# A VH/VL design review for *Neisseria* 5-carboxymethyl-2-hydroxymuconate isomerase

The most distinctive residue of this site is an asparagine near the end of a helix, just before the chain turns through a serine, a glycine and a leucine. The target is 5-carboxymethyl-2-hydroxymuconate isomerase from *Neisseria*, and the binder is an antibody Fv. Every structure and outcome below is a prediction model's opinion of the interface, not a laboratory measurement.

Target: MPHLTVEYGGVEMPQEALPELHQTLLNSGLFEEYDLKIRLCRYEQADYLVGGSKQAFAHLTLRLLEGRSESAQAELSRALAETVQKLTAQAPSIQISVDLCDMVRATYTKTHR

Starting design, VH then VL: VH: EVKLLESGPGLVQPSQTLSLTCTVSGFSLTGAIYSWVRQPPGKGLEWIAAIFRFGGKKYNSALKSRLSINRDTSKSQVFLKMNSLQTEDTAIYFCTRFDPGTYEGYWGPGTMVTVSS VL: DIQMTQSPPSLSASLGDKVTITCQASQDVFSFLAWYQQKPGKAPRQLIRYASDLDLGTPSRFSGSGSGRDFSFSISNVASEDIASYYCLQYYKIWTFGAGTKLEIK

Co-folded model of the target and the binder:
Amino acid sequence: MPHLTVEYGGVEMPQEALPELHQTLLNSGLFEEYDLKIRLCRYEQADYLVGGSKQAFAHLTLRLLEGRSESAQAELSRALAETVQKLTAQAPSIQISVDLCDMVRATYTKTHR
Amino acid sequence: EVKLLESGPGLVQPSQTLSLTCTVSGFSLTGAIYSWVRQPPGKGLEWIAAIFRFGGKKYNSALKSRLSINRDTSKSQVFLKMNSLQTEDTAIYFCTRFDPGTYEGYWGPGTMVTVSS
Amino acid sequence: DIQMTQSPPSLSASLGDKVTITCQASQDVFSFLAWYQQKPGKAPRQLIRYASDLDLGTPSRFSGSGSGRDFSFSISNVASEDIASYYCLQYYKIWTFGAGTKLEIK
């Protein structure tokens, strides 16, 4: 089911970042809450470049099962970008990108105890 | 500028099906989340159903088997159906609009539904 | 489901008083909490969103605070038009309201 990964550097994520991203996904109406998985992955200054420099960045990858319309995905992509813009408003310059990737149902496996 | 207006039958008998309509002006239906909330006389507020921007639906778990929420975006209307009415379903039913980006909430004036034989 | 415990259930105040209403959530709702005013015979009106952000048209004598599980709502300088029932709402998950607080002026 949906997996959201936020890779970022050169900016601090506020304490509310995870619940705000959770709300953005939940308020899309596309997912069951139990299935939402969200992770923040911070990169230290030594470990990234943007445009050959240390400009702040946030790149979101949402992997979700296939079958949603292109328009629904485009709206969700925009909503996620808006959430990150709000969360990073203190940064004077930041590049924000969002990518939605369909997962093939036949090769996606989920188990739990 | 947002106006939500509920309409319904007023008086219904037990076991019948309730049909409510919320007519929305000033906003498109696909821009926000629309919910039904009810309030029995002298009691608090109870959320019962929502329809999300892209047509996803959620229901109060205690009532889910009796509920159906739908919309007609071309007419700017949101609908609620509730089957197998009981006297405890007597309440004012409100339509609400909630913006998930700004957290602004708008409410209609409500419509009274009395379930009595 | 998240349960909201709101207290007190009723409150009597004199004009000009400060009153405080609390809500406690059974789970973390972060800051996804709103405060509503409902005057007798009227629909609820949202006064505060995101725990502390006043909605447009909400007088500055209203305030909200808290995060996580514990939230407070206050009215400073209570006026006669504040006679109403007040409800908290968590909207982090499926909506649940507090039971309400009825404010009367003595």

Numbering runs sequentially along each chain. The asparagine is target N27. In the starting design, VH surrounded it: I33 in CDR-H1, F52 in CDR-H2 and P100 in CDR-H3 all packed against it. F54 in CDR-H2 covered S28, L30 and E75, while R53 and K58 formed salt bridges with E75 and E32. VH Y103, in CDR-H3, hydrogen-bonded to E20.

VL covered the neighboring surface. F30 and F32 in CDR-L1 packed on P19, Y50 in CDR-L2 met E20, Y92 in CDR-L3 lay on P19, H22 and Q23, and K93 paired with E33. This design was the first template, and each step was compared with the template of the moment.

## Step 1: VH position 33 and VL position 92

The changes were I to A at position 33 of VH and Y to H at position 92 of VL. Together they brought a large predicted loss, so the template stayed as it was. I33 had packed on N27; Y92 had packed on P19, H22 and Q23, with a backbone hydrogen bond to Q23. The model could not place the variant reliably, so its new contacts are unknown. One likely factor is that alanine offers much less hydrophobic surface than isoleucine, but the pair was not separated.

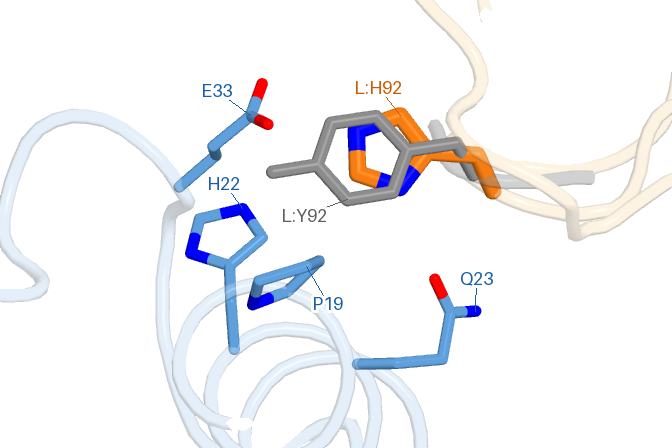
VL Y to H at position 92, with the old side chain in gray, the new one in orange and target residues P19, H22, Q23 and E33 in blue. In every panel, a dashed line is a polar contact in that particular model; some don't hold up in repeat predictions, and the text doesn't count them.

## Step 2: VH position 33 and VL position 93

Here I became S at position 33 of VH, and K became N at position 93 of VL. The result was another large predicted loss, and the template was kept. K93, in CDR-L3, had packed on E33 and formed a salt bridge with it. Asparagine carries no charge, so it could not replace that salt bridge, which may have contributed. Serine at position 33 was also tested here, and with no trustworthy pose the two effects cannot be divided.

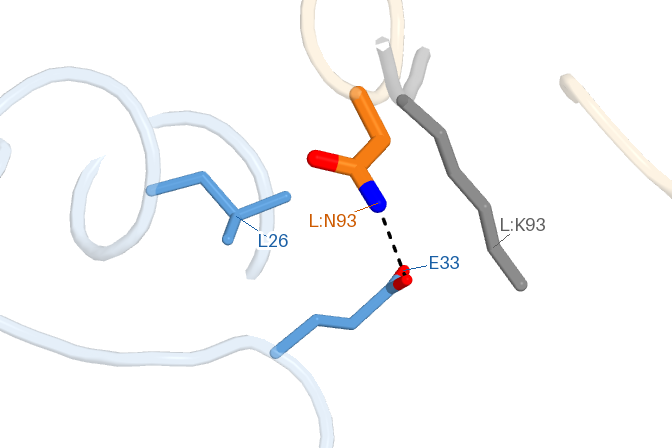
VL K to N at position 93, shown with target residues L26 and E33.

## Step 3: VH positions 54 and 101

This step combined F to L at position 54 with G to I at position 101, both in VH. No predicted change followed, and the template carried on. L54 kept the packing of F54 on S28, L30 and E75, perhaps because both side chains are hydrophobic. In CDR-H3, G101 had only grazed K86; I101 packed on E82 and made a backbone hydrogen bond to K86. Those extra contacts did not register as an improvement.

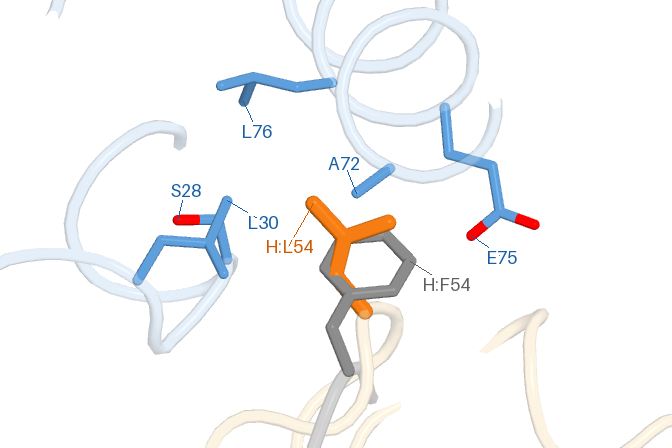
VH F to L at position 54, shown with target residues S28, L30, A72, E75 and L76.

## Step 4: VH positions 52 and 103

F to T at position 52 and Y to H at position 103 were tried together in VH. The outcome was a predicted loss, leaving the template in place. F52 had packed on N27 and G29, and Y103 had hydrogen-bonded to E20. The variant's pose was too uncertain to show what replaced them. Threonine is smaller and more polar than phenylalanine, which may suit this packing position less well, though the histidine could equally be responsible.

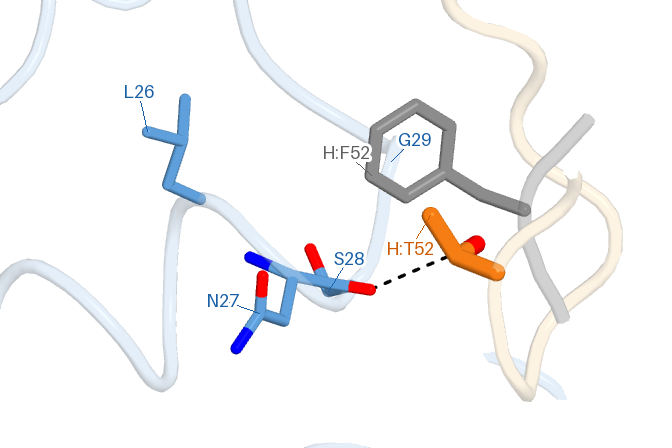
VH F to T at position 52, shown with target residues L26, N27, S28 and G29.

## Step 5: VH position 100

A single change, P to V at position 100 of VH, was made in CDR-H3. It produced no predicted change, and the template was retained. V100 packed on N27 just as P100 had, and nearby F54 added packing on L76. Both residues are compact and hydrophobic, a plausible reason for the even result.

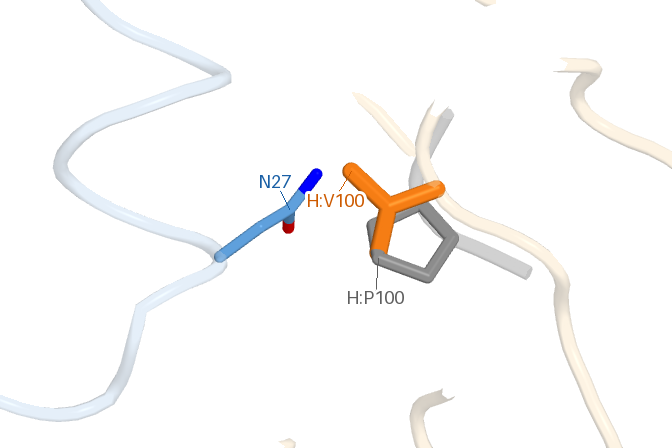
VH P to V at position 100, shown with target residue N27.

## Step 6: VH position 100 and VL position 50

Next came P to I at position 100 of VH with Y to R at position 50 of VL. This gave a predicted loss, so neither change was carried forward. Y50 had packed on E20 and hydrogen-bonded to it. A positive arginine might have been expected to suit that acidic residue, yet the model found no dependable pose. The contacts therefore give no clear reason, nor do they show which change mattered.

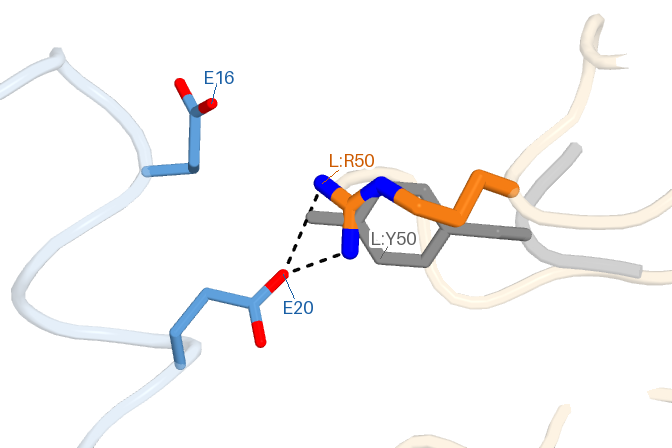
VL Y to R at position 50, shown with target residues E16 and E20.

## Step 7: VH positions 33 and 103, VL positions 32 and 92

Four changes went in at once: I to Y at position 33 and Y to V at position 103 in VH, then F to V at position 32 and Y to R at position 92 in VL. A large predicted loss resulted, and the template did not move. The altered residues had covered N27, E20, P19, H22 and Q23 between them. Valine at position 103 has no side-chain group to hydrogen-bond with E20, which may be part of the problem. With no settled pose, the blame cannot be shared out.

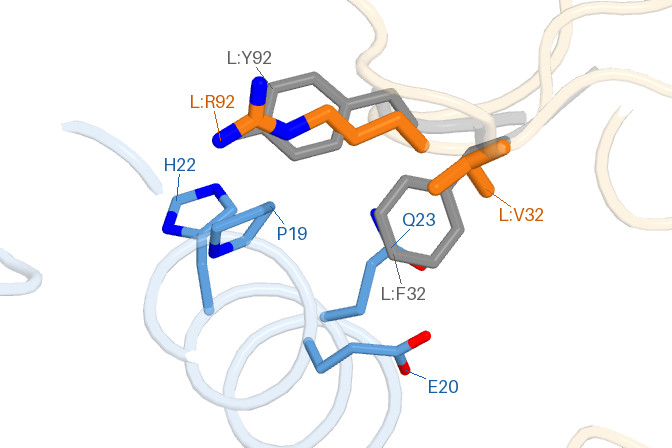
VL Y to R at position 92 and F to V at position 32, laid onto the earlier design's pose with target residues P19, E20, H22 and Q23.

## Step 8: VH positions 52 and 53

In CDR-H2 of VH, F became L at position 52 and R became S at position 53. The pair earned a predicted gain and became the new template. L52 kept packing on G29 but no longer on N27. S53 gave up R53's salt bridge with E75; instead it hydrogen-bonded to N27's backbone through both its own backbone and its side chain, and packed on S28. F54 also gained a backbone hydrogen bond to S28 and packing on L76, while VL Y92 lost its contacts with Q23. The new polar contacts at N27 may have outweighed the lost salt bridge, but the two changes were never separated.

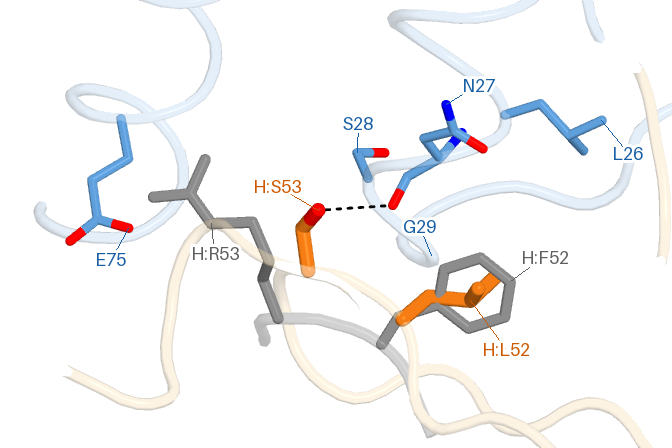
VH F to L at position 52 and R to S at position 53, shown with target residues L26, N27, S28, G29 and E75.

## Step 9: VH position 53 and VL position 91

The changes were S to V at position 53 of VH and Y to F at position 91 of VL. There was no predicted change, and the template remained. V53 kept the backbone hydrogen bond to N27 and packed on that residue, but lost the serine's side-chain hydrogen bond, which valine cannot make. F91 held the same backbone hydrogen bond to Q23 as Y91, and neighboring Y92 regained its contacts with Q23.

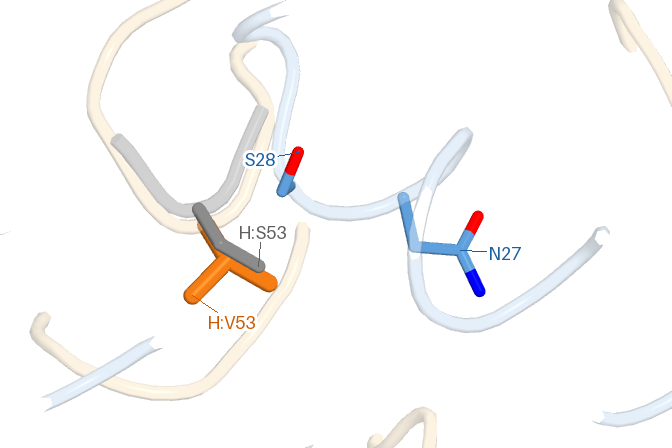
VH S to V at position 53, shown with target residues N27 and S28.

## Step 10: VH position 54 and VL position 92

F to L at position 54 of VH returned, this time alongside Y to F at position 92 of VL. A predicted gain followed, and both changes entered the template. L54 kept its backbone hydrogen bond to S28 and its packing on S28, L30 and E75, though not on L76. F92 packed on H22 and Q23 and made a backbone hydrogen bond to Q23, where Y92 had packed on P19 and H22. Phenylalanine keeps the aromatic ring without the hydroxyl, which may suit this patch. Neither change was isolated.

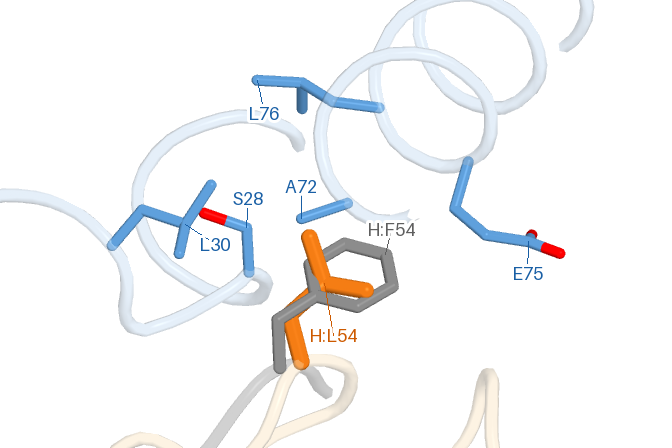
VH F to L at position 54, shown with target residues S28, L30, A72, E75 and L76.

## Step 11: VH position 30

T to S at position 30 of VH, in CDR-H1, was tested alone. It made no predicted difference, and the template was unchanged. T30 had no steady contact with the target, and S30 came only marginally near E75. Since both are small and polar, an even result is unsurprising.

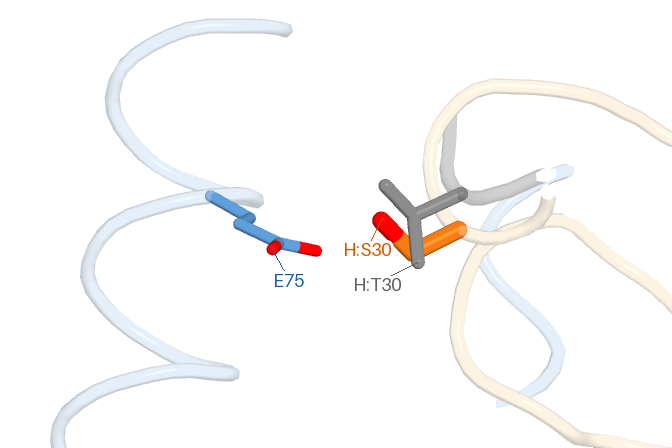
VH T to S at position 30, shown with target residue E75.

## Step 12: VH positions 33 and 56

Two VH changes were paired: I to K at position 33 and G to S at position 56. They led to a large predicted loss, and the template was kept. I33 had packed on N27, whereas G56, in CDR-H2, had made only fleeting contact with S28 and G29. A charged lysine is probably a poor substitute for a hydrophobic packing residue, although G56 changed too and the pose was unreliable.

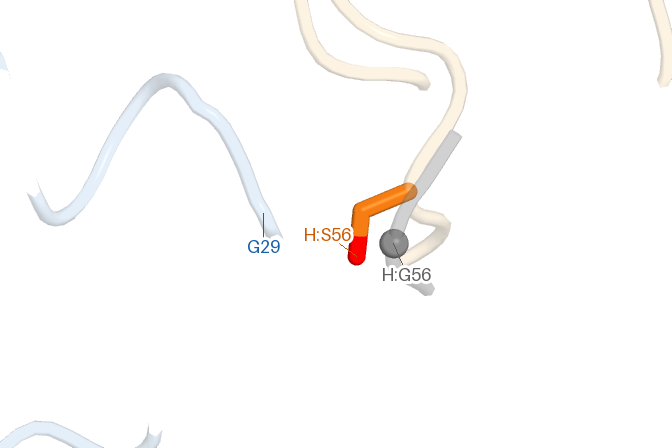
VH G to S at position 56, shown with target residue G29.

## Step 13: VH positions 30 and 101, VL positions 30 and 93

This step joined T to S at position 30 and G to I at position 101 in VH with F to Y at position 30 and K to R at position 93 in VL. The set produced a predicted gain and became the template. I101 kept glycine's backbone hydrogen bond to K86 and added packing on A79 and E82. Y30 stayed on P19, and R93, still positively charged, preserved the packing and salt bridge with E33. L54 regained L76, and Y103 now packed on E20. The side chain that isoleucine adds may have helped, but the credit belongs to the set.

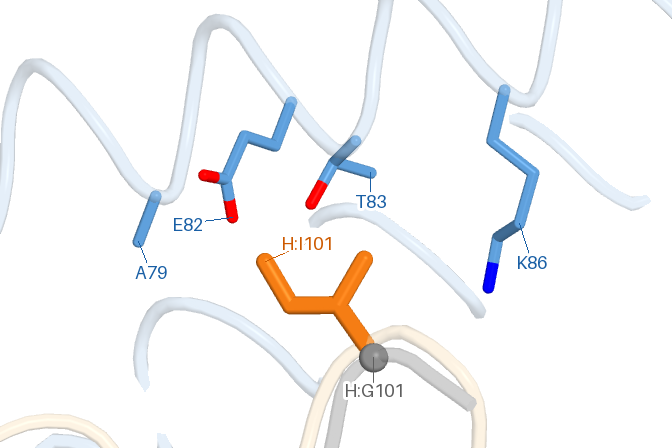
VH G to I at position 101, shown with target residues A79, E82, T83 and K86.

## Step 14: VH position 33

I to V at position 33 of VH was tried on its own. The model saw no predicted change, so I33 stayed in the template. V33 still packed on N27, consistent with its similar hydrophobic character. Elsewhere, Y103 gained a hydrogen bond to K86 but lost its packing on E20, and L54 lost L76.

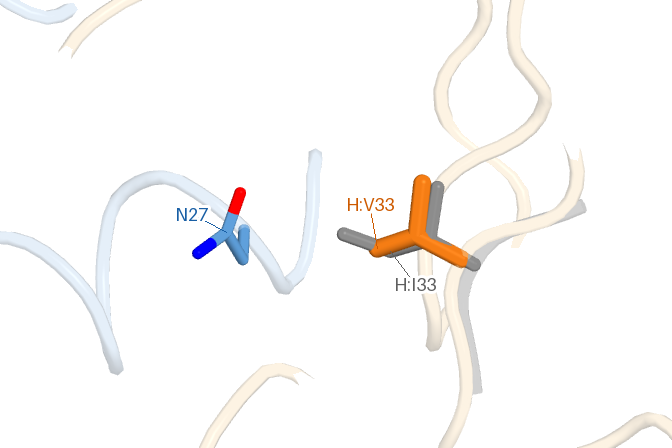
VH I to V at position 33, shown with target residue N27.

## Step 15: VH position 53 and VL position 92

S to G at position 53 of VH was combined with F to Y at position 92 of VL. A large predicted loss came back, and the template stood. G53 kept the backbone hydrogen bond to N27 but had no side chain to make the other one. Losing that bond is not a sufficient explanation, because V53 had lost it without a predicted penalty; glycine's greater flexibility may matter. Y92 kept the direct contacts of F92, while L54, Y103 and VL Y91 lost contacts with L76, E20 and Q23.

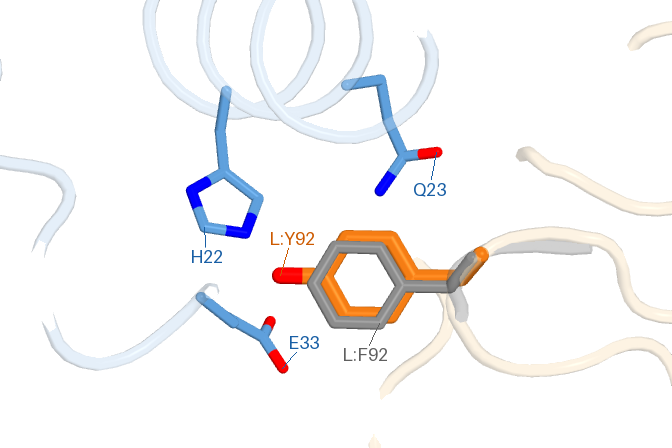
VL F to Y at position 92, shown with target residues H22, Q23 and E33.

## Step 16: VH position 100

P to V at position 100 of VH was tested again, now on the updated template. This time it gave a predicted gain, and V100 was carried forward. Both P100 and V100 packed on N27, so the contacts do not explain the improvement. The same change had been neutral in Step 5, which suggests that its value depended on the surrounding residues.

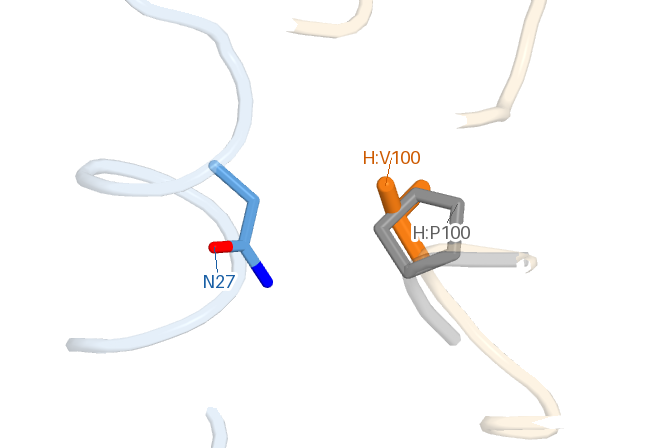
VH P to V at position 100, shown with target residue N27.

## Step 17: VH position 100 and VL position 30

The changes were V to N at position 100 of VH and Y to L at position 30 of VL. They caused a large predicted loss, and the template kept V100 and Y30. N100 still packed on N27, and L30 still packed on P19. The visible losses were at E20, where VL F32 and Y50 no longer made contact. Asparagine's polarity may suit position 100 poorly, but the leucine was not ruled out.

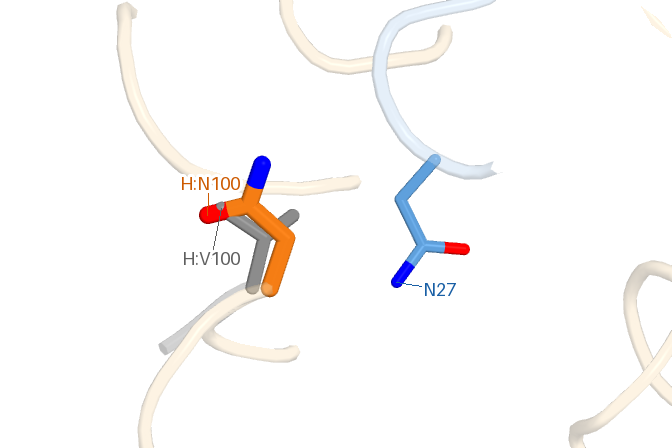
VH V to N at position 100, shown with target residue N27.

## The overall best design

The template from Step 16 finished as the overall best, with a large predicted gain over the starting design. It carries S30, L52, S53, L54, V100 and I101 in VH, and Y30, F92 and R93 in VL.

Final design, VH then VL: VH: EVKLLESGPGLVQPSQTLSLTCTVSGFSLSGAIYSWVRQPPGKGLEWIAAILSLGGKKYNSALKSRLSINRDTSKSQVFLKMNSLQTEDTAIYFCTRFDVITYEGYWGPGTMVTVSS VL: DIQMTQSPPSLSASLGDKVTITCQASQDVYSFLAWYQQKPGKAPRQLIRYASDLDLGTPSRFSGSGSGRDFSFSISNVASEDIASYYCLQYFRIWTFGAGTKLEIK

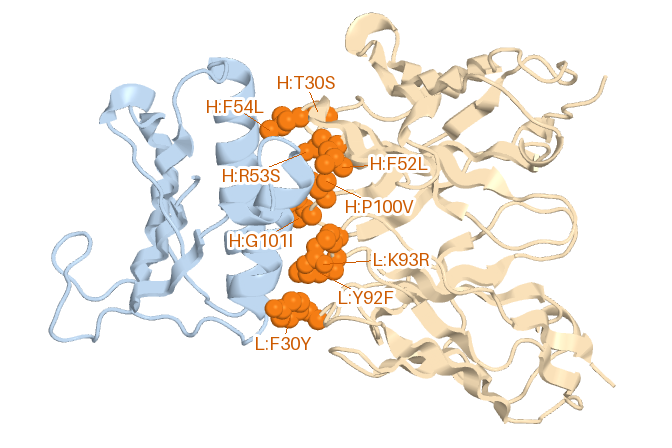
The whole final complex, with the target in pale blue, the binder in pale orange and the side chains that differ from the start as orange spheres.

## What this target wants from a binder

Around N27, the predictions favor compact hydrophobic side chains from VH. At position 33, I and V scored alike, while A, S, Y and K all appeared in losing combinations. At position 100, V is favored in the final setting, and N is a doubtful choice.

Along CDR-H2, the predictions favor L at positions 52 and 54, facing G29 and the S28 to L30 stretch. S at position 53 hydrogen-bonds to N27's backbone. V was tolerated there, but G is best avoided until tested alone. In CDR-H3, I at position 101 can reach A79 and E82, though its benefit appeared only within a larger set. Y at position 103 is worth keeping for E20, since H and V both came with losses.

On VL, the predictions favor aromatic residues at positions 30, 32 and 50 against P19 and E20, and F at position 92 against H22 and Q23. A positive charge at position 93 suits E33, with K and R both keeping the salt bridge. Uncharged N there, and H or R at position 92, are best avoided, with the caution that each was tested only alongside other changes.